The starting design is a 125-residue nanobody set against the helices of an acyl carrier protein from Streptomyces. All structures here are computed, and each change in binding is a model's estimate, not a measurement.

Target sequence: MKSEQSVHQALVALLDRTVEDLAPADIEWDSDLKDDLDIDSLARLEVIAAIEEHWSIKVPEEDAEELHTVRQTVDYIIEATNTPA

Starting nanobody: QVQLVESGGGSVQAGGSLRLSCAASGQIDDNYIMGWFRQAPGKEREGVAALSWASGRTYYADSVKGRFTVSLDNAKNTVYLQMNSLKPEDTALYYCAARRGFLPFYLEAEKYDYWGQGTQVTVSA

Backbone model:
Amino acid sequence: MKSEQSVHQALVALLDRTVEDLAPADIEWDSDLKDDLDIDSLARLEVIAAIEEHWSIKVPEEDAEELHTVRQTVDYIIEATNTPA
Amino acid sequence: QVQLVESGGGSVQAGGSLRLSCAASGQIDDNYIMGWFRQAPGKEREGVAALSWASGRTYYADSVKGRFTVSLDNAKNTVYLQMNSLKPEDTALYYCAARRGFLPFYLEAEKYDYWGQGTQVTVSA
Repeated sequence: MKSEQSVHQALVALLDRTVEDLAPADIEWDSDLKDDLDIDSLARLEVIAAIEEHWSIKVPEEDAEELHTVRQTVDYIIEATNTPA
Repeated sequence: QVQLVESGGGSVQAGGSLRLSCAASGQIDDNYIMGWFRQAPGKEREGVAALSWASGRTYYADSVKGRFTVSLDNAKNTVYLQMNSLKPEDTALYYCAARRGFLPFYLEAEKYDYWGQGTQVTVSA
């Protein structure tokens, strides 16, 4: 089972290196990806692809559209990585 | 394609305990999140507890934390809600619900696709 802290730390690092002009200090648990972190539709696709690569999971577009905050994204990753193959 | 059947409801005095069961059948697997919801007369349906089949993580409404426990018997495809220290305000029709996927909306009734018929819990003062 992936820990909440380790997934959060990895997600913050991933956002920092994937999204231009986004500093780790600006990424809070309740930050809205679109409204607070300014991740537009193209950047969102790049972030989702990076998540899929890093954790070896699939994130269908319909699920990706529902993930609004950092916390929701962390929780999704935890659930998706703990499902048996 | 998922069927849910609740049982275990009844009447109990305040301070008492009940255990609800939700037997799941059909095309259910460990990609499901199971939820317990309740609705008192004249009130909106509210989330009580949820359990992720895959991760085993549990989630509780603040009003029931420490008193209610959700659990899973994987061999029987049955989810339980153990309700202790019951209060009159716990009186409601209790529903079992299921949703597929990994979205983290555990206590939001509108996200759930499959519902049982409900079982009545009545707690007298």

Residues are numbered sequentially along each chain, not by an antibody scheme. The binder's S52, S55 and Y59 in CDR2 and Y106 in CDR3 all hydrogen-bond to target E79. Its CDR3 residues F102, L103, P104 and F105 cover the surface around target Y76. Binder R57 and K111 form salt bridges with target D75 and E66, respectively, while binder D30 in CDR1 rests against target P84.

Every swap is made in the binder and compared with the baseline, the best design so far.

## Variant 1

Does F102->P make the binder stickier to the target?

Prediction: Yes, stickier. Proline keeps phenylalanine's contacts with target Y76, E79 and A80, giving up T83. Nearby, binder P104 reaches target Y76 and binder R57 gains a salt bridge to target E4, though a few other contacts lapse. The compact, rigid ring may help shape CDR3 to this surface. This becomes the baseline.

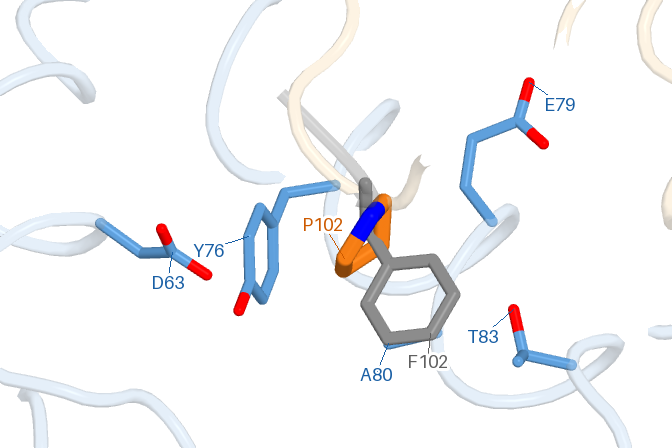
F102->P beside target Y76, E79, A80 and T83, with the old side chain gray, the new one orange and target residues blue. Only one of the repeated predictions is pictured each time, with dashes for its possible hydrogen bonds; the text counts only contacts that most of the models share.

## Variant 2

Can I order R100->K without worrying about losing binding?

Prediction: Yes, binding should hold steady. Neither side chain at this CDR3 position makes a lasting target contact, and the positive charge is preserved. The baseline keeps R100.

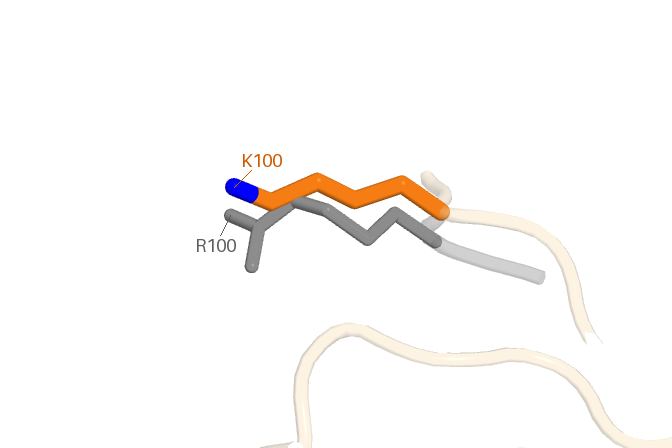
R100->K, with no target residue near enough to draw.

## Variant 3

Is it fair to say that S55->G with L103->P outperforms the baseline?

Prediction: No, it falls far short, and the model cannot place it reliably. The swaps remove a hydroxyl bonded to target E79 and a leucine lying against target D63, E66 and Y76. Either loss could matter, and neither swap is kept.

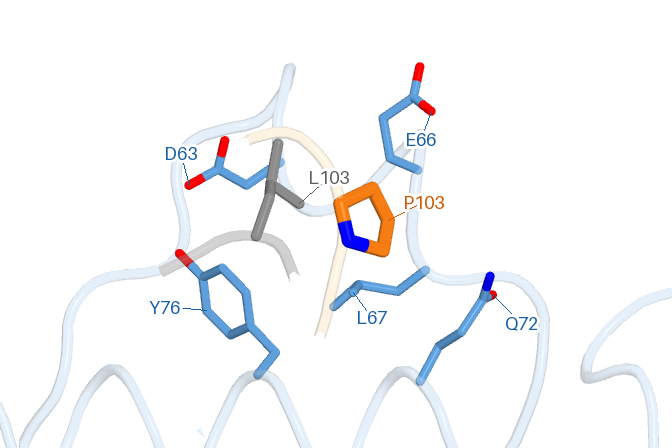
L103->P near target D63, E66 and Y76.

## Variant 4

Put plainly, does A54->T with P102->K help or harm binding?

Prediction: It harms, greatly. In CDR2, threonine touches target T83 where alanine touched N82. Lysine retains proline's partners and adds target T83, so the contacts alone do not explain the drop. Losing proline's rigidity is one possibility. The baseline stands.

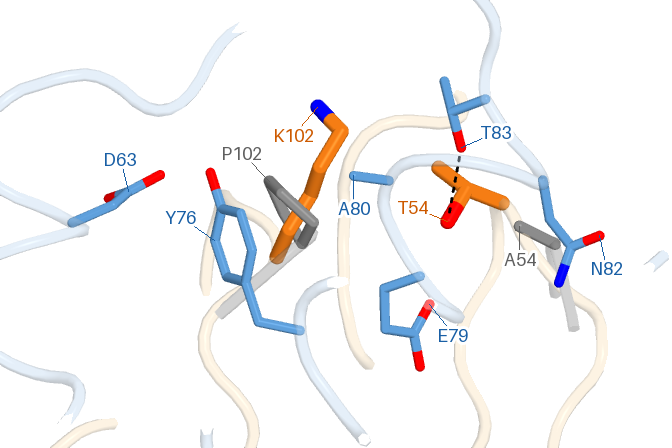
A54->T and P102->K near target Y76, E79, A80, N82 and T83.

## Variant 5

Do N31->Q and P102->R make a stickier binder?

Prediction: No, much less sticky. In CDR1, glutamine touches target T83 just as asparagine does. Arginine adds hydrogen bonds to target T83 and the backbone of target K58, but binder P104 loses target Y76. The new bonds may not make up for a disturbed loop. Both swaps are dropped.

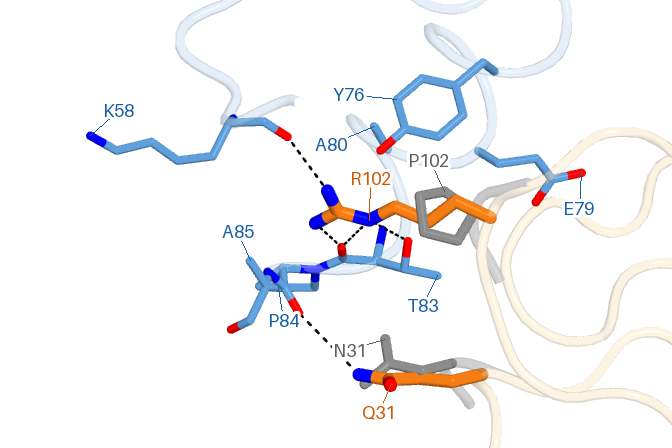
N31->Q and P102->R near target K58, Y76, E79 and T83.

## Variant 6

Can I order W53->R and expect to keep binding?

Prediction: Yes, binding should improve. Neither residue at this CDR2 position steadily touches the target, so contacts offer no explanation. An extra positive charge might suit this acidic surface from a distance. R53 joins the baseline.

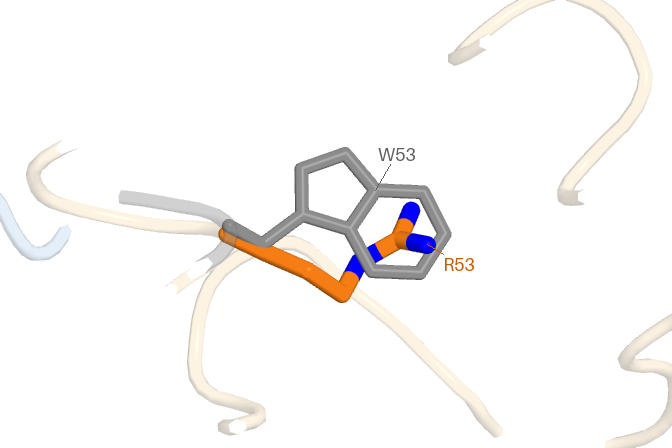
W53->R, with no target residue close enough to show.

## Variant 7

Would the Y106->R variant outperform the baseline?

Prediction: No, it underperforms badly, with no dependable placement on the target. Tyrosine both lies against target E79 and hydrogen-bonds to it. Arginine could in principle pair with glutamate, but the ring's shape and hydroxyl position seem to matter more than charge. Y106 stays.

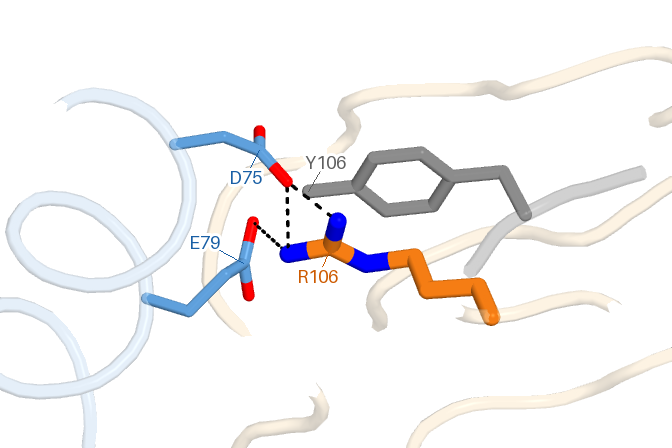
Y106->R near target D75 and E79.

## Variant 8

Does S52->R with S55->M help binding or harm it?

Prediction: It harms severely, and the binding position becomes uncertain. Both serines donate hydrogen bonds to target E79. Their long replacements may crowd that glutamate, and methionine has no donor to offer. Neither is carried forward.

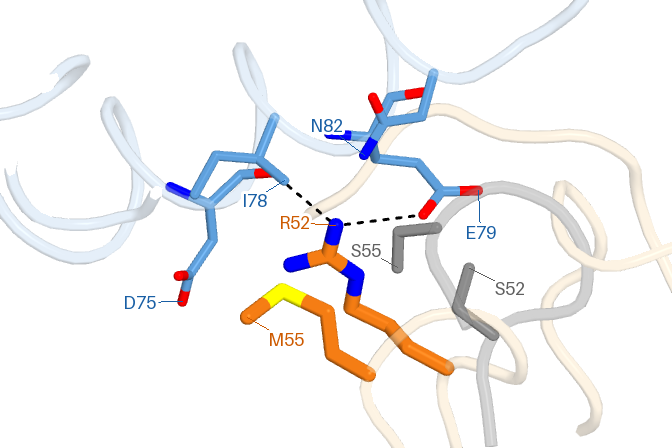
S52->R and S55->M around target E79 and N82.

## Variant 9

Is the binder stickier with P104->L?

Prediction: No, far less sticky, and the model finds no convincing fit. Proline nestles against target Q72, D75 and Y76. Leucine is also nonpolar, but it is bulkier and frees the backbone, which probably spoils the close match. P104 remains.

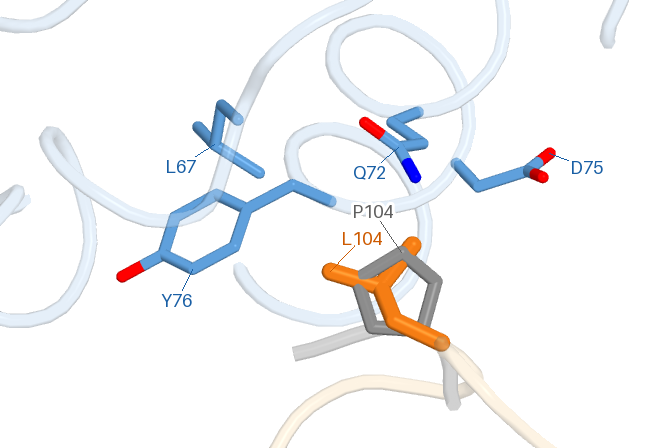
P104->L laid onto the earlier design's pose, near target Q72, D75 and Y76.

## Variant 10

Is S55->N with F105->L safe to order without losing binding?

Prediction: No, binding likely drops sharply, and the pose is in doubt. The pair alters a hydrogen-bond donor to target E79 and removes an aromatic ring from target E66. Their effects cannot be separated, and the baseline is unchanged.

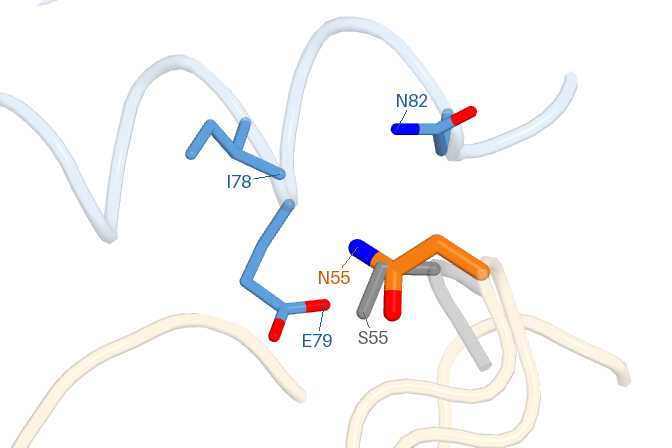
S55->N laid onto the earlier design's pose, near target I78, E79 and N82.

## Variant 11

Is it fair to say that S52->G beats the baseline?

Prediction: No, it does much worse. Serine's hydrogen bond to target E79 disappears, and glycine only grazes that residue. As a lone swap, this suggests that the small hydroxyl is an important anchor. S52 is retained.

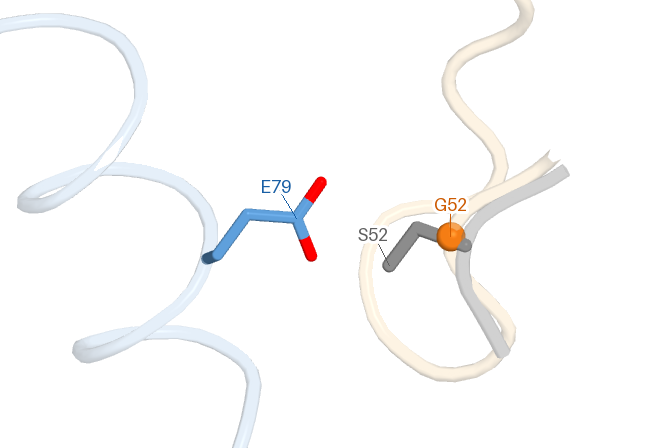
S52->G beside target E79.

## Variant 12

In plain terms, does P102->S with P104->V help or harm?

Prediction: It harms considerably, leaving no trustworthy pose. In the baseline, the two prolines together cover target Q72, D75, Y76, E79 and A80. Replacing both probably loosens CDR3, and the baseline keeps them.

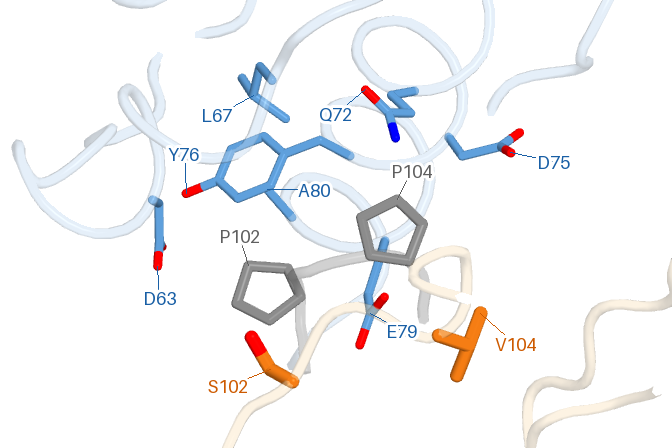
P102->S and P104->V near target Q72, D75, Y76, E79 and A80.

## Variant 13

Does F105->N make the binder stickier?

Prediction: No, much less sticky. Asparagine trades the ring's contact with target E66 for a hydrogen bond to target Q72. Other contacts form, but binder Y106 loses its hydrogen bond to target E79 and binder P104 leaves target D75. The ring may help seat the whole loop. The swap is discarded.

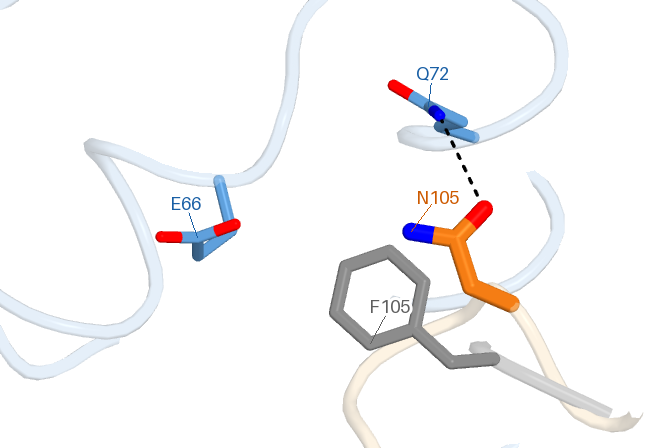
F105->N near target E66 and Q72.

## Variant 14

Can I order N31->S with F105->Y without sacrificing binding?

Prediction: Yes, binding should improve. Tyrosine keeps an aromatic ring and adds a hydrogen bond to target E66, which also regains its salt bridge with binder K111. Serine only brushes target T83, where asparagine rested. The E66 contacts are a plausible reason, but neither swap is tested alone. Both enter the baseline.

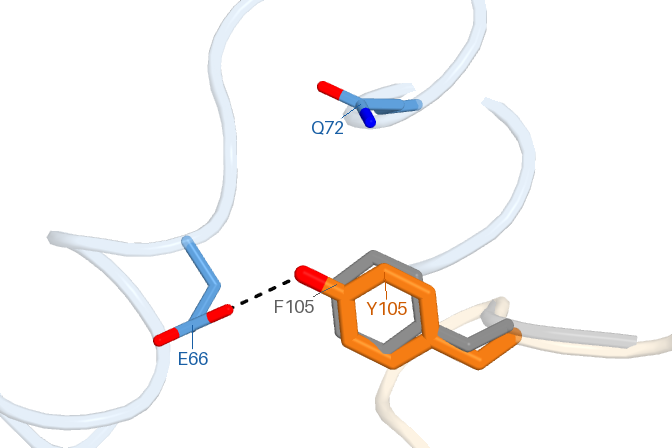
F105->Y near target E66 and Q72.

## Variant 15

Does the S52->N variant outperform the baseline?

Prediction: No, it trails by a wide margin, and its placement is unreliable. Asparagine can donate hydrogen bonds, but its longer amide probably cannot meet target E79 as serine's hydroxyl does. S52 stays.

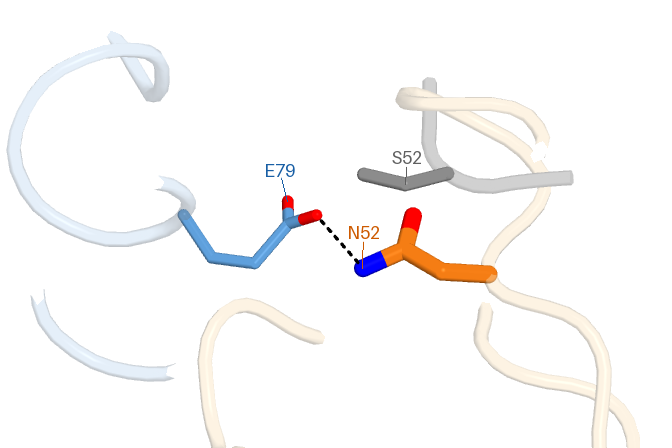
S52->N beside target E79.

## Variant 16

Simply put, does Y59->S with P102->K help or harm?

Prediction: It harms, heavily. Binder Y59 only skims target E79 in the baseline, and serine makes no lasting contact. Lysine trades target E79 for T83, binder P104 loses target Y76, and binder Y105 shifts its hydrogen bonding to target Q72 and the E66 backbone. CDR3 appears to be unsettled. Neither swap is kept.

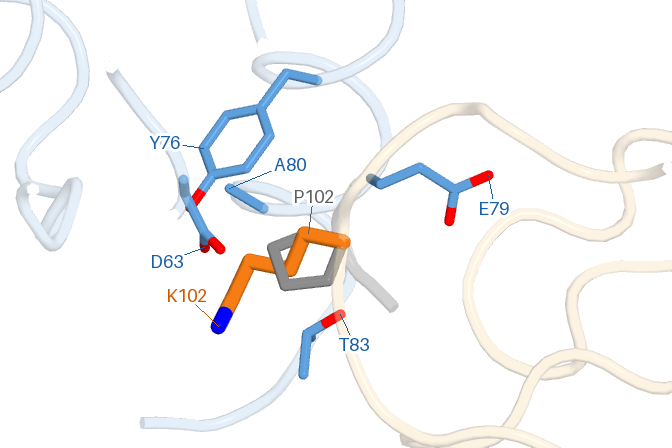
P102->K near target Y76, E79, A80 and T83.

## Variant 17

Would L103->F give a stickier binder?

Prediction: No, a far less sticky one. Leucine spans target D63, E66 and Y76, whereas phenylalanine scarcely reaches Y76. Neighboring binder P104 also loses target D75 and Y76, suggesting that the larger, flat ring pushes the loop away. L103 remains.

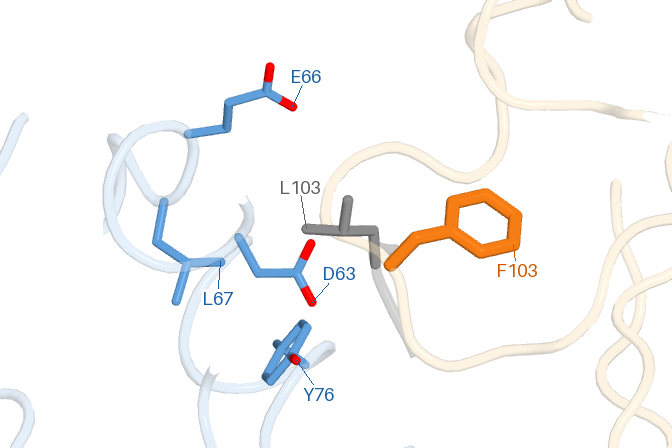
L103->F near target D63, E66 and Y76.

## Variant 18

Can I order P102->R with Y105->F without worrying about binding?

Prediction: No, binding likely falls steeply. Arginine adds a hydrogen bond to the backbone of target K58, but binder P104 again loses target Y76. Phenylalanine touches target E66 and Q72 but cannot make tyrosine's hydrogen bond. Either swap may contribute, and the baseline stands.

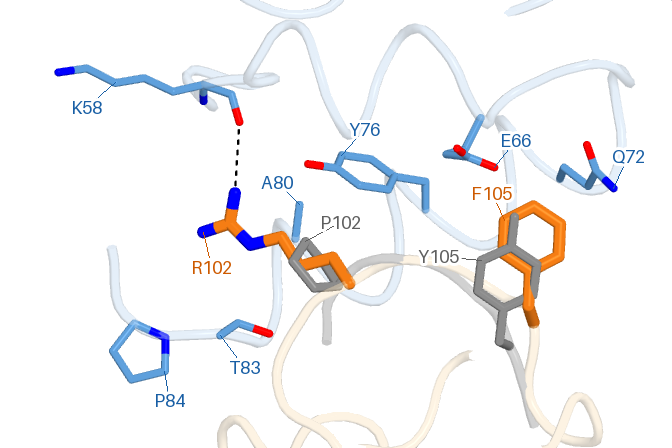
P102->R and Y105->F near target K58, E66, Q72 and Y76.

## What the target wants

The best design is variant 14, carrying N31->S, W53->R, F102->P and F105->Y. It is predicted to bind far better than the start, and its interface is modelled with confidence.

Final nanobody: QVQLVESGGGSVQAGGSLRLSCAASGQIDDSYIMGWFRQAPGKEREGVAALSRASGRTYYADSVKGRFTVSLDNAKNTVYLQMNSLKPEDTALYYCAARRGPLPYYLEAEKYDYWGQGTQVTVSA

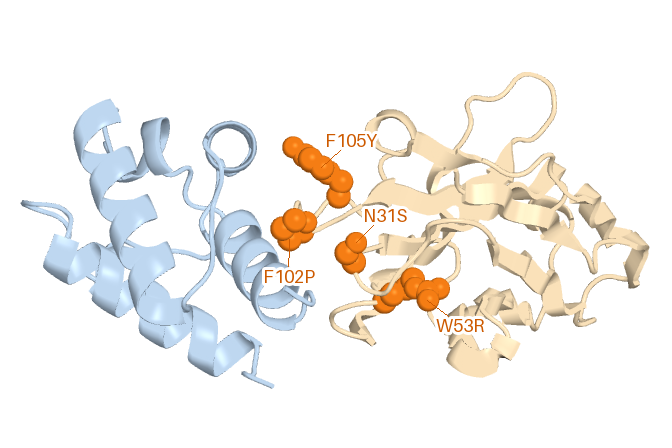
The final complex, with the target pale blue, the binder pale orange and side chains that differ from the start as orange spheres.

The predictions favor hydroxyls around target E79, supplied by binder S52, S55 and Y106. The evidence is clearest for S52 and Y106, since S55 changes only alongside other swaps. Around target Y76, they favor a snug nonpolar run of binder P102, L103 and P104.

At binder position 105, an aromatic ring is preferred, and the best design uses tyrosine to hydrogen-bond to target E66. Binder R57 and K111 supply salt bridges to target E4, D75 and E66, though neither is varied. Arginine at binder position 53 is favored without any steady contact.

The predictions argue against larger side chains at binder positions 52, 103 and 104, and against removing the hydroxyl at 52 or the rings at 105 and 106. Every variant with lysine, arginine or serine at 102 also fares poorly, though each carries a second swap. Despite the target's acidity, added positive charge appears to be no substitute for a close fit.